# Side-chain swaps in a minibinder against a MarR family regulator

The target was a MarR family transcriptional regulator from Eubacteriales.

Target sequence: MTTNEASKQVARYYHVWRETNRIYSDWAKKHDISYNALLILYSLWNAKHYCTQKMICDQWMLPKQTVNTILKEFEKKELVFFGSTPYDHRKRGIRLTDAGIAYAQDVIPKLMELETQAMEKMGKDRADALIENTALFIDYFKEGMNHE

Starting binder: MTPEERRKEALRVKIREQIAYLAEHGGKNYFMTVLQFAAADLEEFILDDLAYTANVLSVLVRRVKAAQ

The structures and effects described here come from a computational prediction, and real binding may differ.

## Trial 1: V59->Y

We begin with V59->Y, which sharply reduced predicted binding. In the starting design, our first incumbent, this valine on helix 3 rested against the target's D98 and I101. With tyrosine there, no reliable complex emerged, suggesting that the site suited a compact side chain better than a large ring.

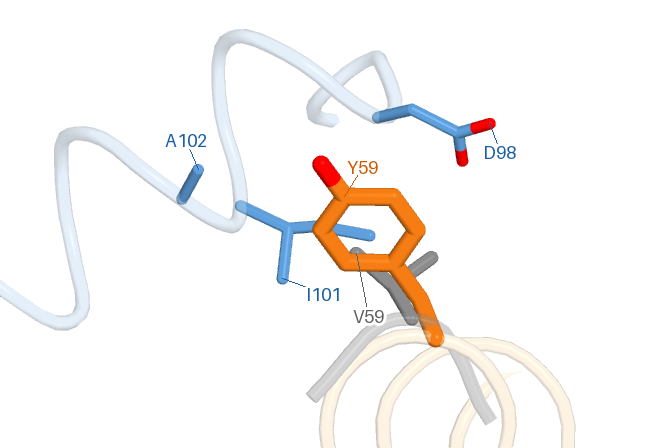
V59->Y beside target D98, I101 and A102, with the old side chain in gray, the new one in orange and target residues in blue. These views use one predicted model apiece and draw its polar contacts as dashes; some don't hold up in repeat predictions, and the text doesn't count them.

## Trial 2: T33->N/D49->N

T33->N/D49->N brought a large predicted loss. On helix 2, T33 had leaned on target W45 and hydrogen-bonded to target Q105. On helix 3, D49 had touched and hydrogen-bonded to target H49. The variant could not be placed with confidence, and either swap might have been responsible.

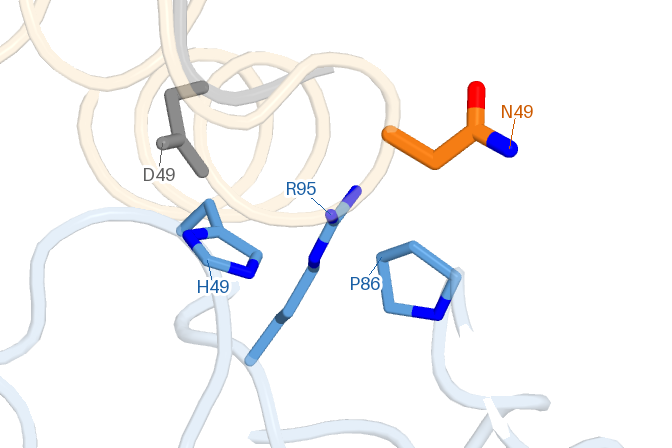
D49->N near target H49, P86 and R95, with the variant laid onto the earlier pose.

## Trial 3: D48->L

With D48->L, predicted affinity was far lower. This helix 3 aspartate had sat against target P86 and formed a salt bridge with target R95. Leucine has a similar shape but no charge, so the missing salt bridge plausibly explained why the binder's position became uncertain.

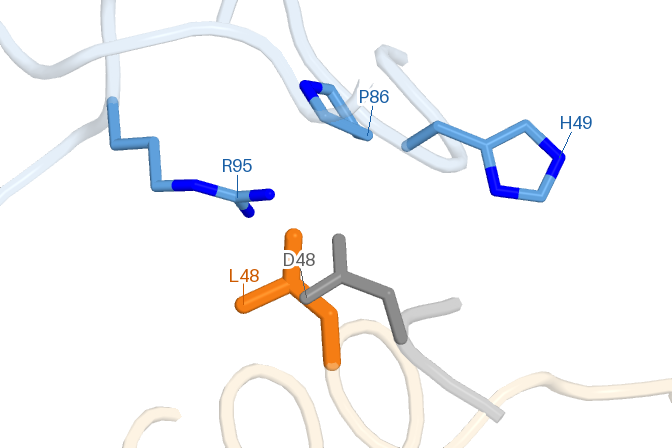
D48->L with target H49, P86 and R95.

## Trial 4: T33->M

For T33->M, predicted binding was greatly reduced. Threonine had offered both a small surface for target W45 and a hydroxyl for target Q105. Methionine is longer and lacks that hydroxyl, and no dependable pose was found. The position probably needed threonine's combination of size and polarity.

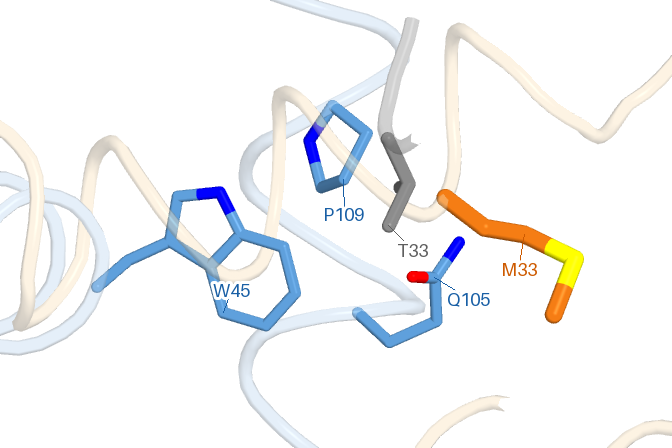
T33->M overlaid on the earlier pose, among target W45, Q105 and P109.

## Trial 5: Y52->F

Next came Y52->F, and a large predicted loss. The tyrosine, on helix 3, had lain against target R95. Phenylalanine kept the ring, yet the complex was no longer confidently predicted. That pointed to a role for the hydroxyl, which the packing contact alone did not explain.

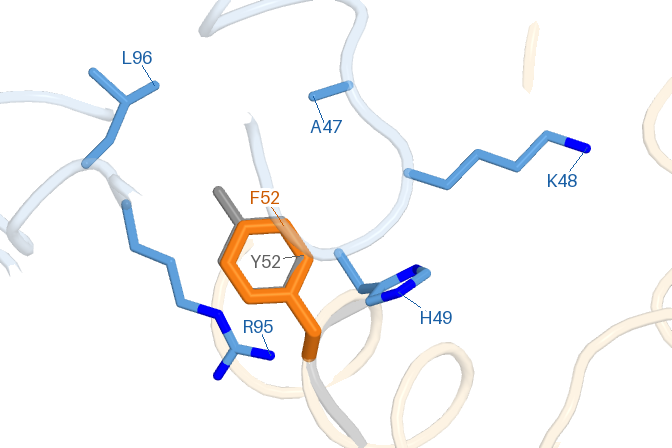
Y52->F placed on the earlier pose, near target K48, H49, R95 and L96.

## Trial 6: N55->R

N55->R greatly improved predicted binding. The asparagine on helix 3 had only grazed target D98 and I101, whereas arginine formed a salt bridge with D98. Its length and positive charge likely turned a marginal position into a useful one, alongside the binder's R62, which already paired with that aspartate. This variant became the incumbent.

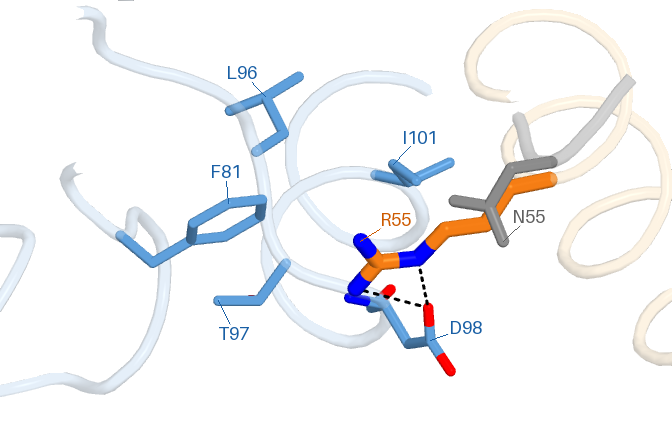
N55->R with target L96, T97, D98 and I101.

## Trial 7: R55->H/V56->G

Predicted affinity was much lower after R55->H/V56->G. Histidine, shorter and mostly neutral, was a poor substitute in the salt bridge with target D98. Glycine removed the side chain that had met target I101, and it also tends to destabilize helices. No trustworthy pose remained, so the two effects could not be separated.

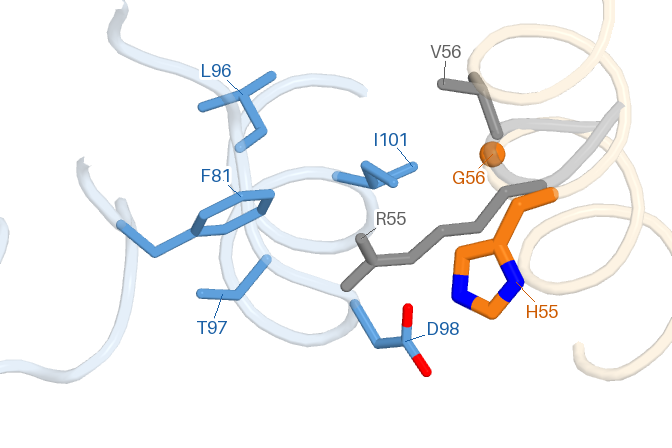
R55->H/V56->G superimposed on the earlier pose, near target L96, D98 and I101.

## Trial 8: Y30->H

Y30->H reduced predicted binding by a wide margin. On helix 2, the tyrosine had rested on target Q105, which the smaller histidine hardly reached. Elsewhere, binder M32 lost touch with target M112, and binder L60 with target I101. The larger ring may therefore have helped seat both helices.

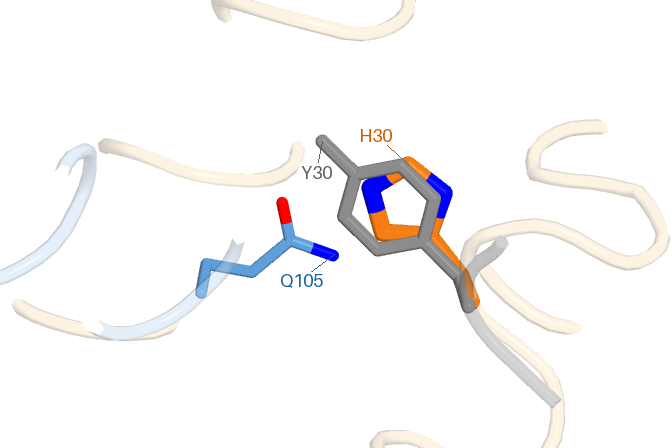
Y30->H next to target Q105.

## Trial 9: D49->E

D49->E gave a clear predicted gain. In the incumbent, the aspartate engaged target H49 and also formed a salt bridge with target R95. Glutamate kept the packing and hydrogen bond with H49, gave up the bridge, and hydrogen-bonded to target Y87. Its extra reach apparently made that a worthwhile trade in this setting, and E49 joined R55 in the incumbent.

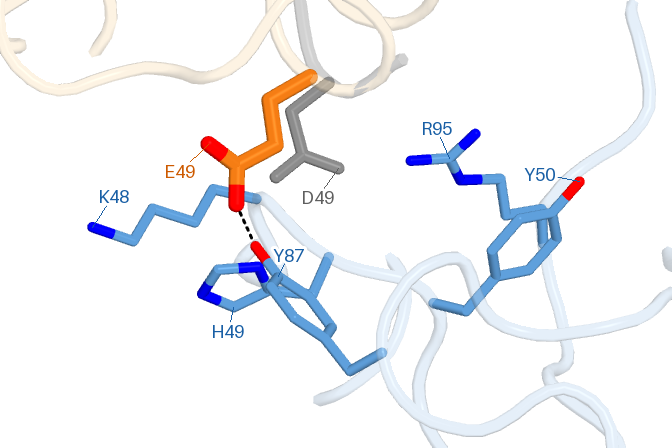
D49->E among target H49, Y50, Y87 and R95.

## Trial 10: K28->S/L47->V

With K28->S/L47->V, predicted affinity was lower. Binder position 28, on helix 2, only brushed target E113 before and after, and position 47, on helix 3, made no lasting contact either way. The contacts did not explain the loss, although both new residues favor helices less than those they replaced.

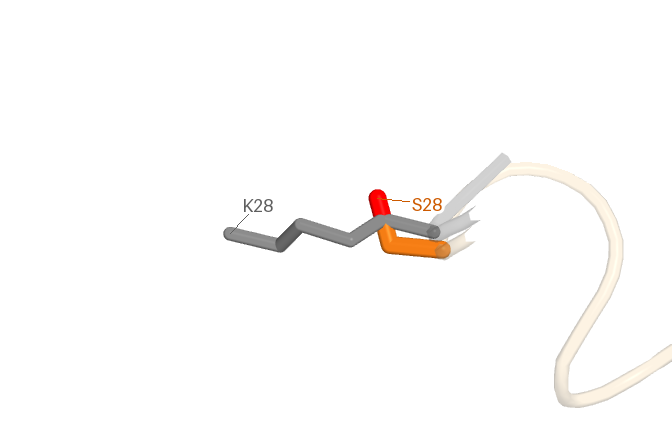
K28->S, with no target residue close enough to be drawn.

## Trial 11: Y52->D

The swap Y52->D produced a large predicted loss. In the incumbent, the tyrosine lay along target R95 and hydrogen-bonded to the backbone of target L96. Aspartate gave no convincing complex, despite the nearby positive charge. Taken with the phenylalanine result, this suggested a need for both the ring's reach and the hydroxyl at its tip.

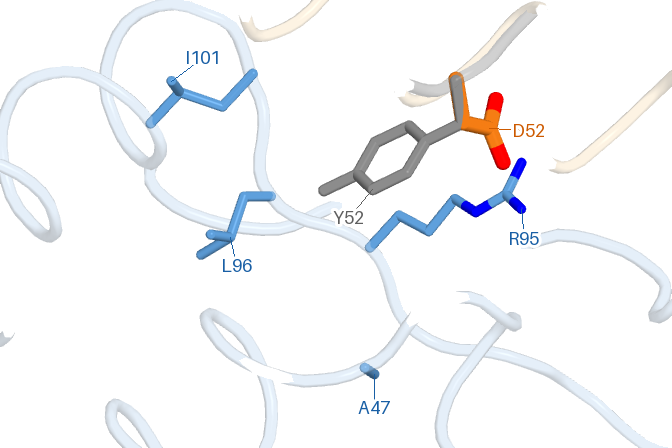
Y52->D laid onto the earlier pose, beside target R95, L96 and I101.

## Trial 12: A40->L/E49->D

A40->L/E49->D left predicted binding essentially unchanged. In a binder loop, leucine reached target K48, where alanine had made no steady contact. Aspartate at 49 kept target H49 and exchanged the hydrogen bond to Y87 for one to the target's Y50 backbone and a salt bridge with R95. The leucine may have offset giving up glutamate, but the incumbent stayed.

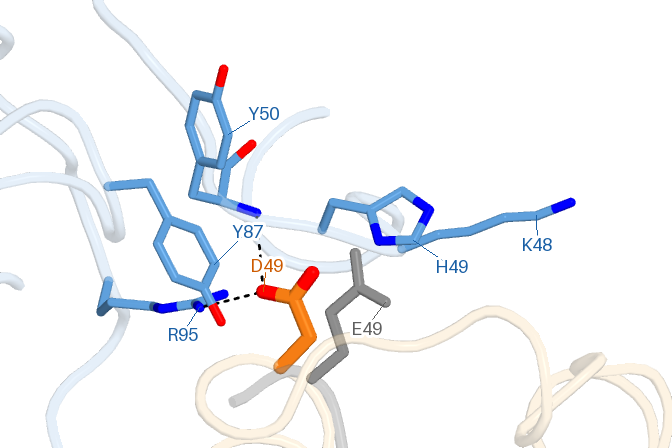
E49->D with target K48, H49, Y50, Y87 and R95.

## Trial 13: D48->N/L60->M

Predicted binding was strongly reduced by D48->N/L60->M. Asparagine left target P86 and R95 and settled against target H49. Methionine, on helix 3, kept target Q105 but traded I101 for W45.

The changes spread. Binder I46 lost target P86 and Y87, binder E49 stopped packing against target H49, and binder Y52 picked up target K48 and H49. Losing the charge at 48 fitted the earlier leucine result, though the methionine might also have contributed.

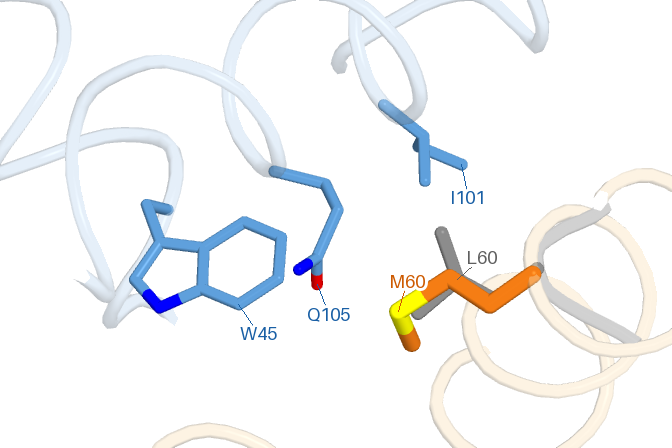
L60->M among target W45, I101 and Q105.

## Trial 14: E49->Y

For E49->Y, predicted affinity was far lower. Glutamate had hydrogen-bonded to target H49 and Y87, while the tyrosine variant found no reliable placement. A bulky, neutral ring was probably a poor match for a site that had accommodated either acidic side chain.

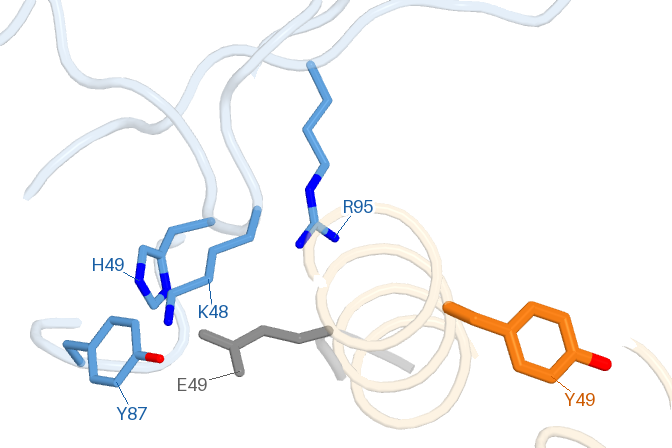
E49->Y overlaid on the earlier pose, near target K48, H49, Y87 and R95.

## Trial 15: L35->K/E49->D

L35->K/E49->D improved predicted binding and became the incumbent. Aspartate held on to target H49, dropped the hydrogen bond to Y87 and recovered the salt bridge with R95. Position 35, on helix 2, had no steady target contact as either leucine or lysine.

Notice that this design differed from the trial 6 incumbent only by K35, yet it surpassed the design that had replaced that one. This implicated the lysine, for a reason the contacts did not reveal.

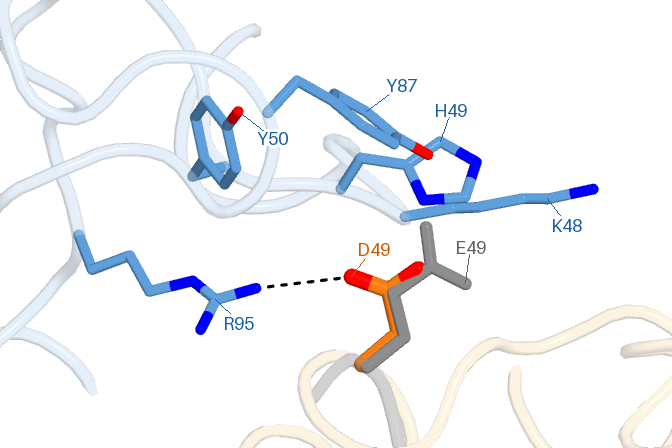
E49->D beside target H49, Y50, Y87 and R95.

## Trial 16: V59->Y

On this incumbent, V59->Y caused a large predicted loss. Here the tyrosine could be placed, keeping valine's contacts with target D98 and I101 and adding A102. Binder R55 gained a hydrogen bond to the target's L96 backbone, but binder R63 lost its own to the A102 backbone. As in trial 1, the ring was probably too bulky, and extra contact did not mean a better fit.

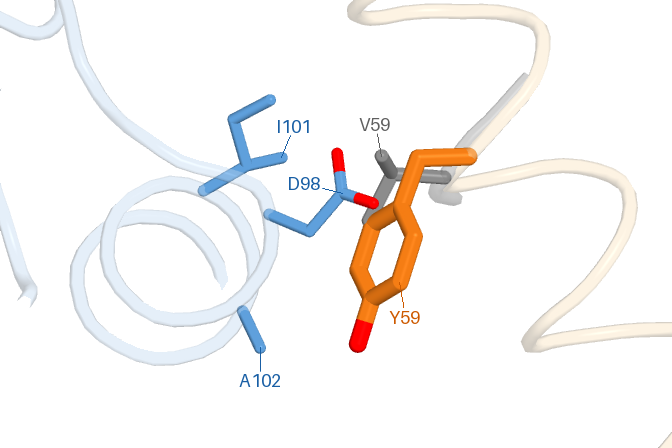
V59->Y against target D98, I101 and A102.

## Trial 17: K35->Y/D49->N

Predicted affinity was lower with K35->Y/D49->N. Position 35 still made no sustained target contact. Asparagine retained target H49 and hydrogen-bonded to the target's K48 backbone, but its link to R95 became a hydrogen bond instead of a salt bridge. Binder Q36 also gained contact with target M112. Losing either the lysine or the acid could have accounted for the drop, and the incumbent stood.

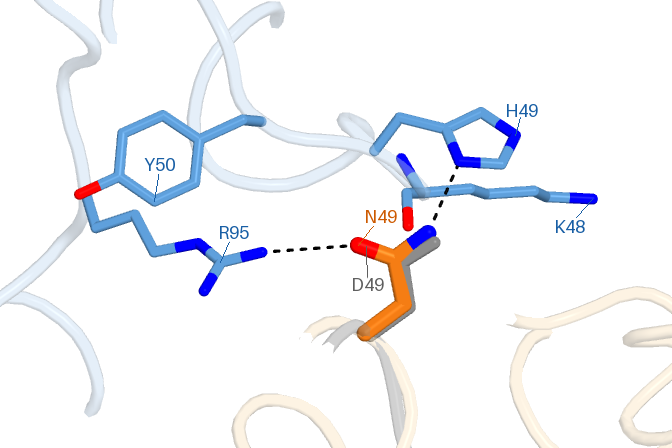
D49->N with target K48, H49, Y50 and R95.

## The resulting design

The best design overall came from trial 15. It carried L35->K/N55->R, with position 49 back at its original aspartate. Its interface was confidently modelled, and its predicted binding was greatly improved over the start.

Final binder: MTPEERRKEALRVKIREQIAYLAEHGGKNYFMTVKQFAAADLEEFILDDLAYTARVLSVLVRRVKAAQ

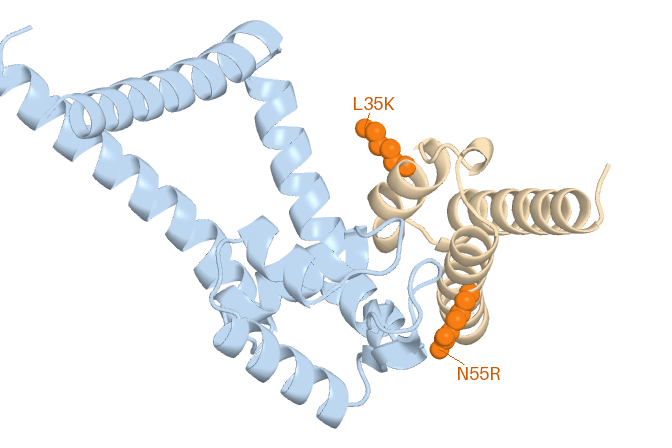
The whole final complex, with the target in pale blue, the binder in pale orange and the side chains changed by L35->K/N55->R as orange spheres.

## What this target wanted from a binder

Along helix 3, the predictions favored matching the target's charges. At one end, that meant aspartate at binder position 48 for target R95, and aspartate or glutamate at 49 for target H49. Farther along, it meant arginine at 55 for target D98. Binder R62 and R63 paired with target D98 and D106, though neither was varied.

Among those charges, the predictions favored tyrosine at 52, meeting target R95 and the L96 backbone, and compact valine at 59. Binder V56 and L60 completed the hydrophobic cover over target I101, but were changed only in paired swaps.

On helix 2, the preferred residues were tyrosine at 30 against target Q105, threonine at 33 between target W45 and Q105, and apparently lysine at 35, outside the direct contacts. Binder N29, M32 and Q36, along with loop residues F45 and I46, also met the target but went untested.

The predictions argued against neutralizing 48, placing a bulky tyrosine at 49 or 59, and lengthening 33 to methionine. They also warned against seemingly mild swaps of the interface tyrosines, whether histidine at 30 or phenylalanine at 52.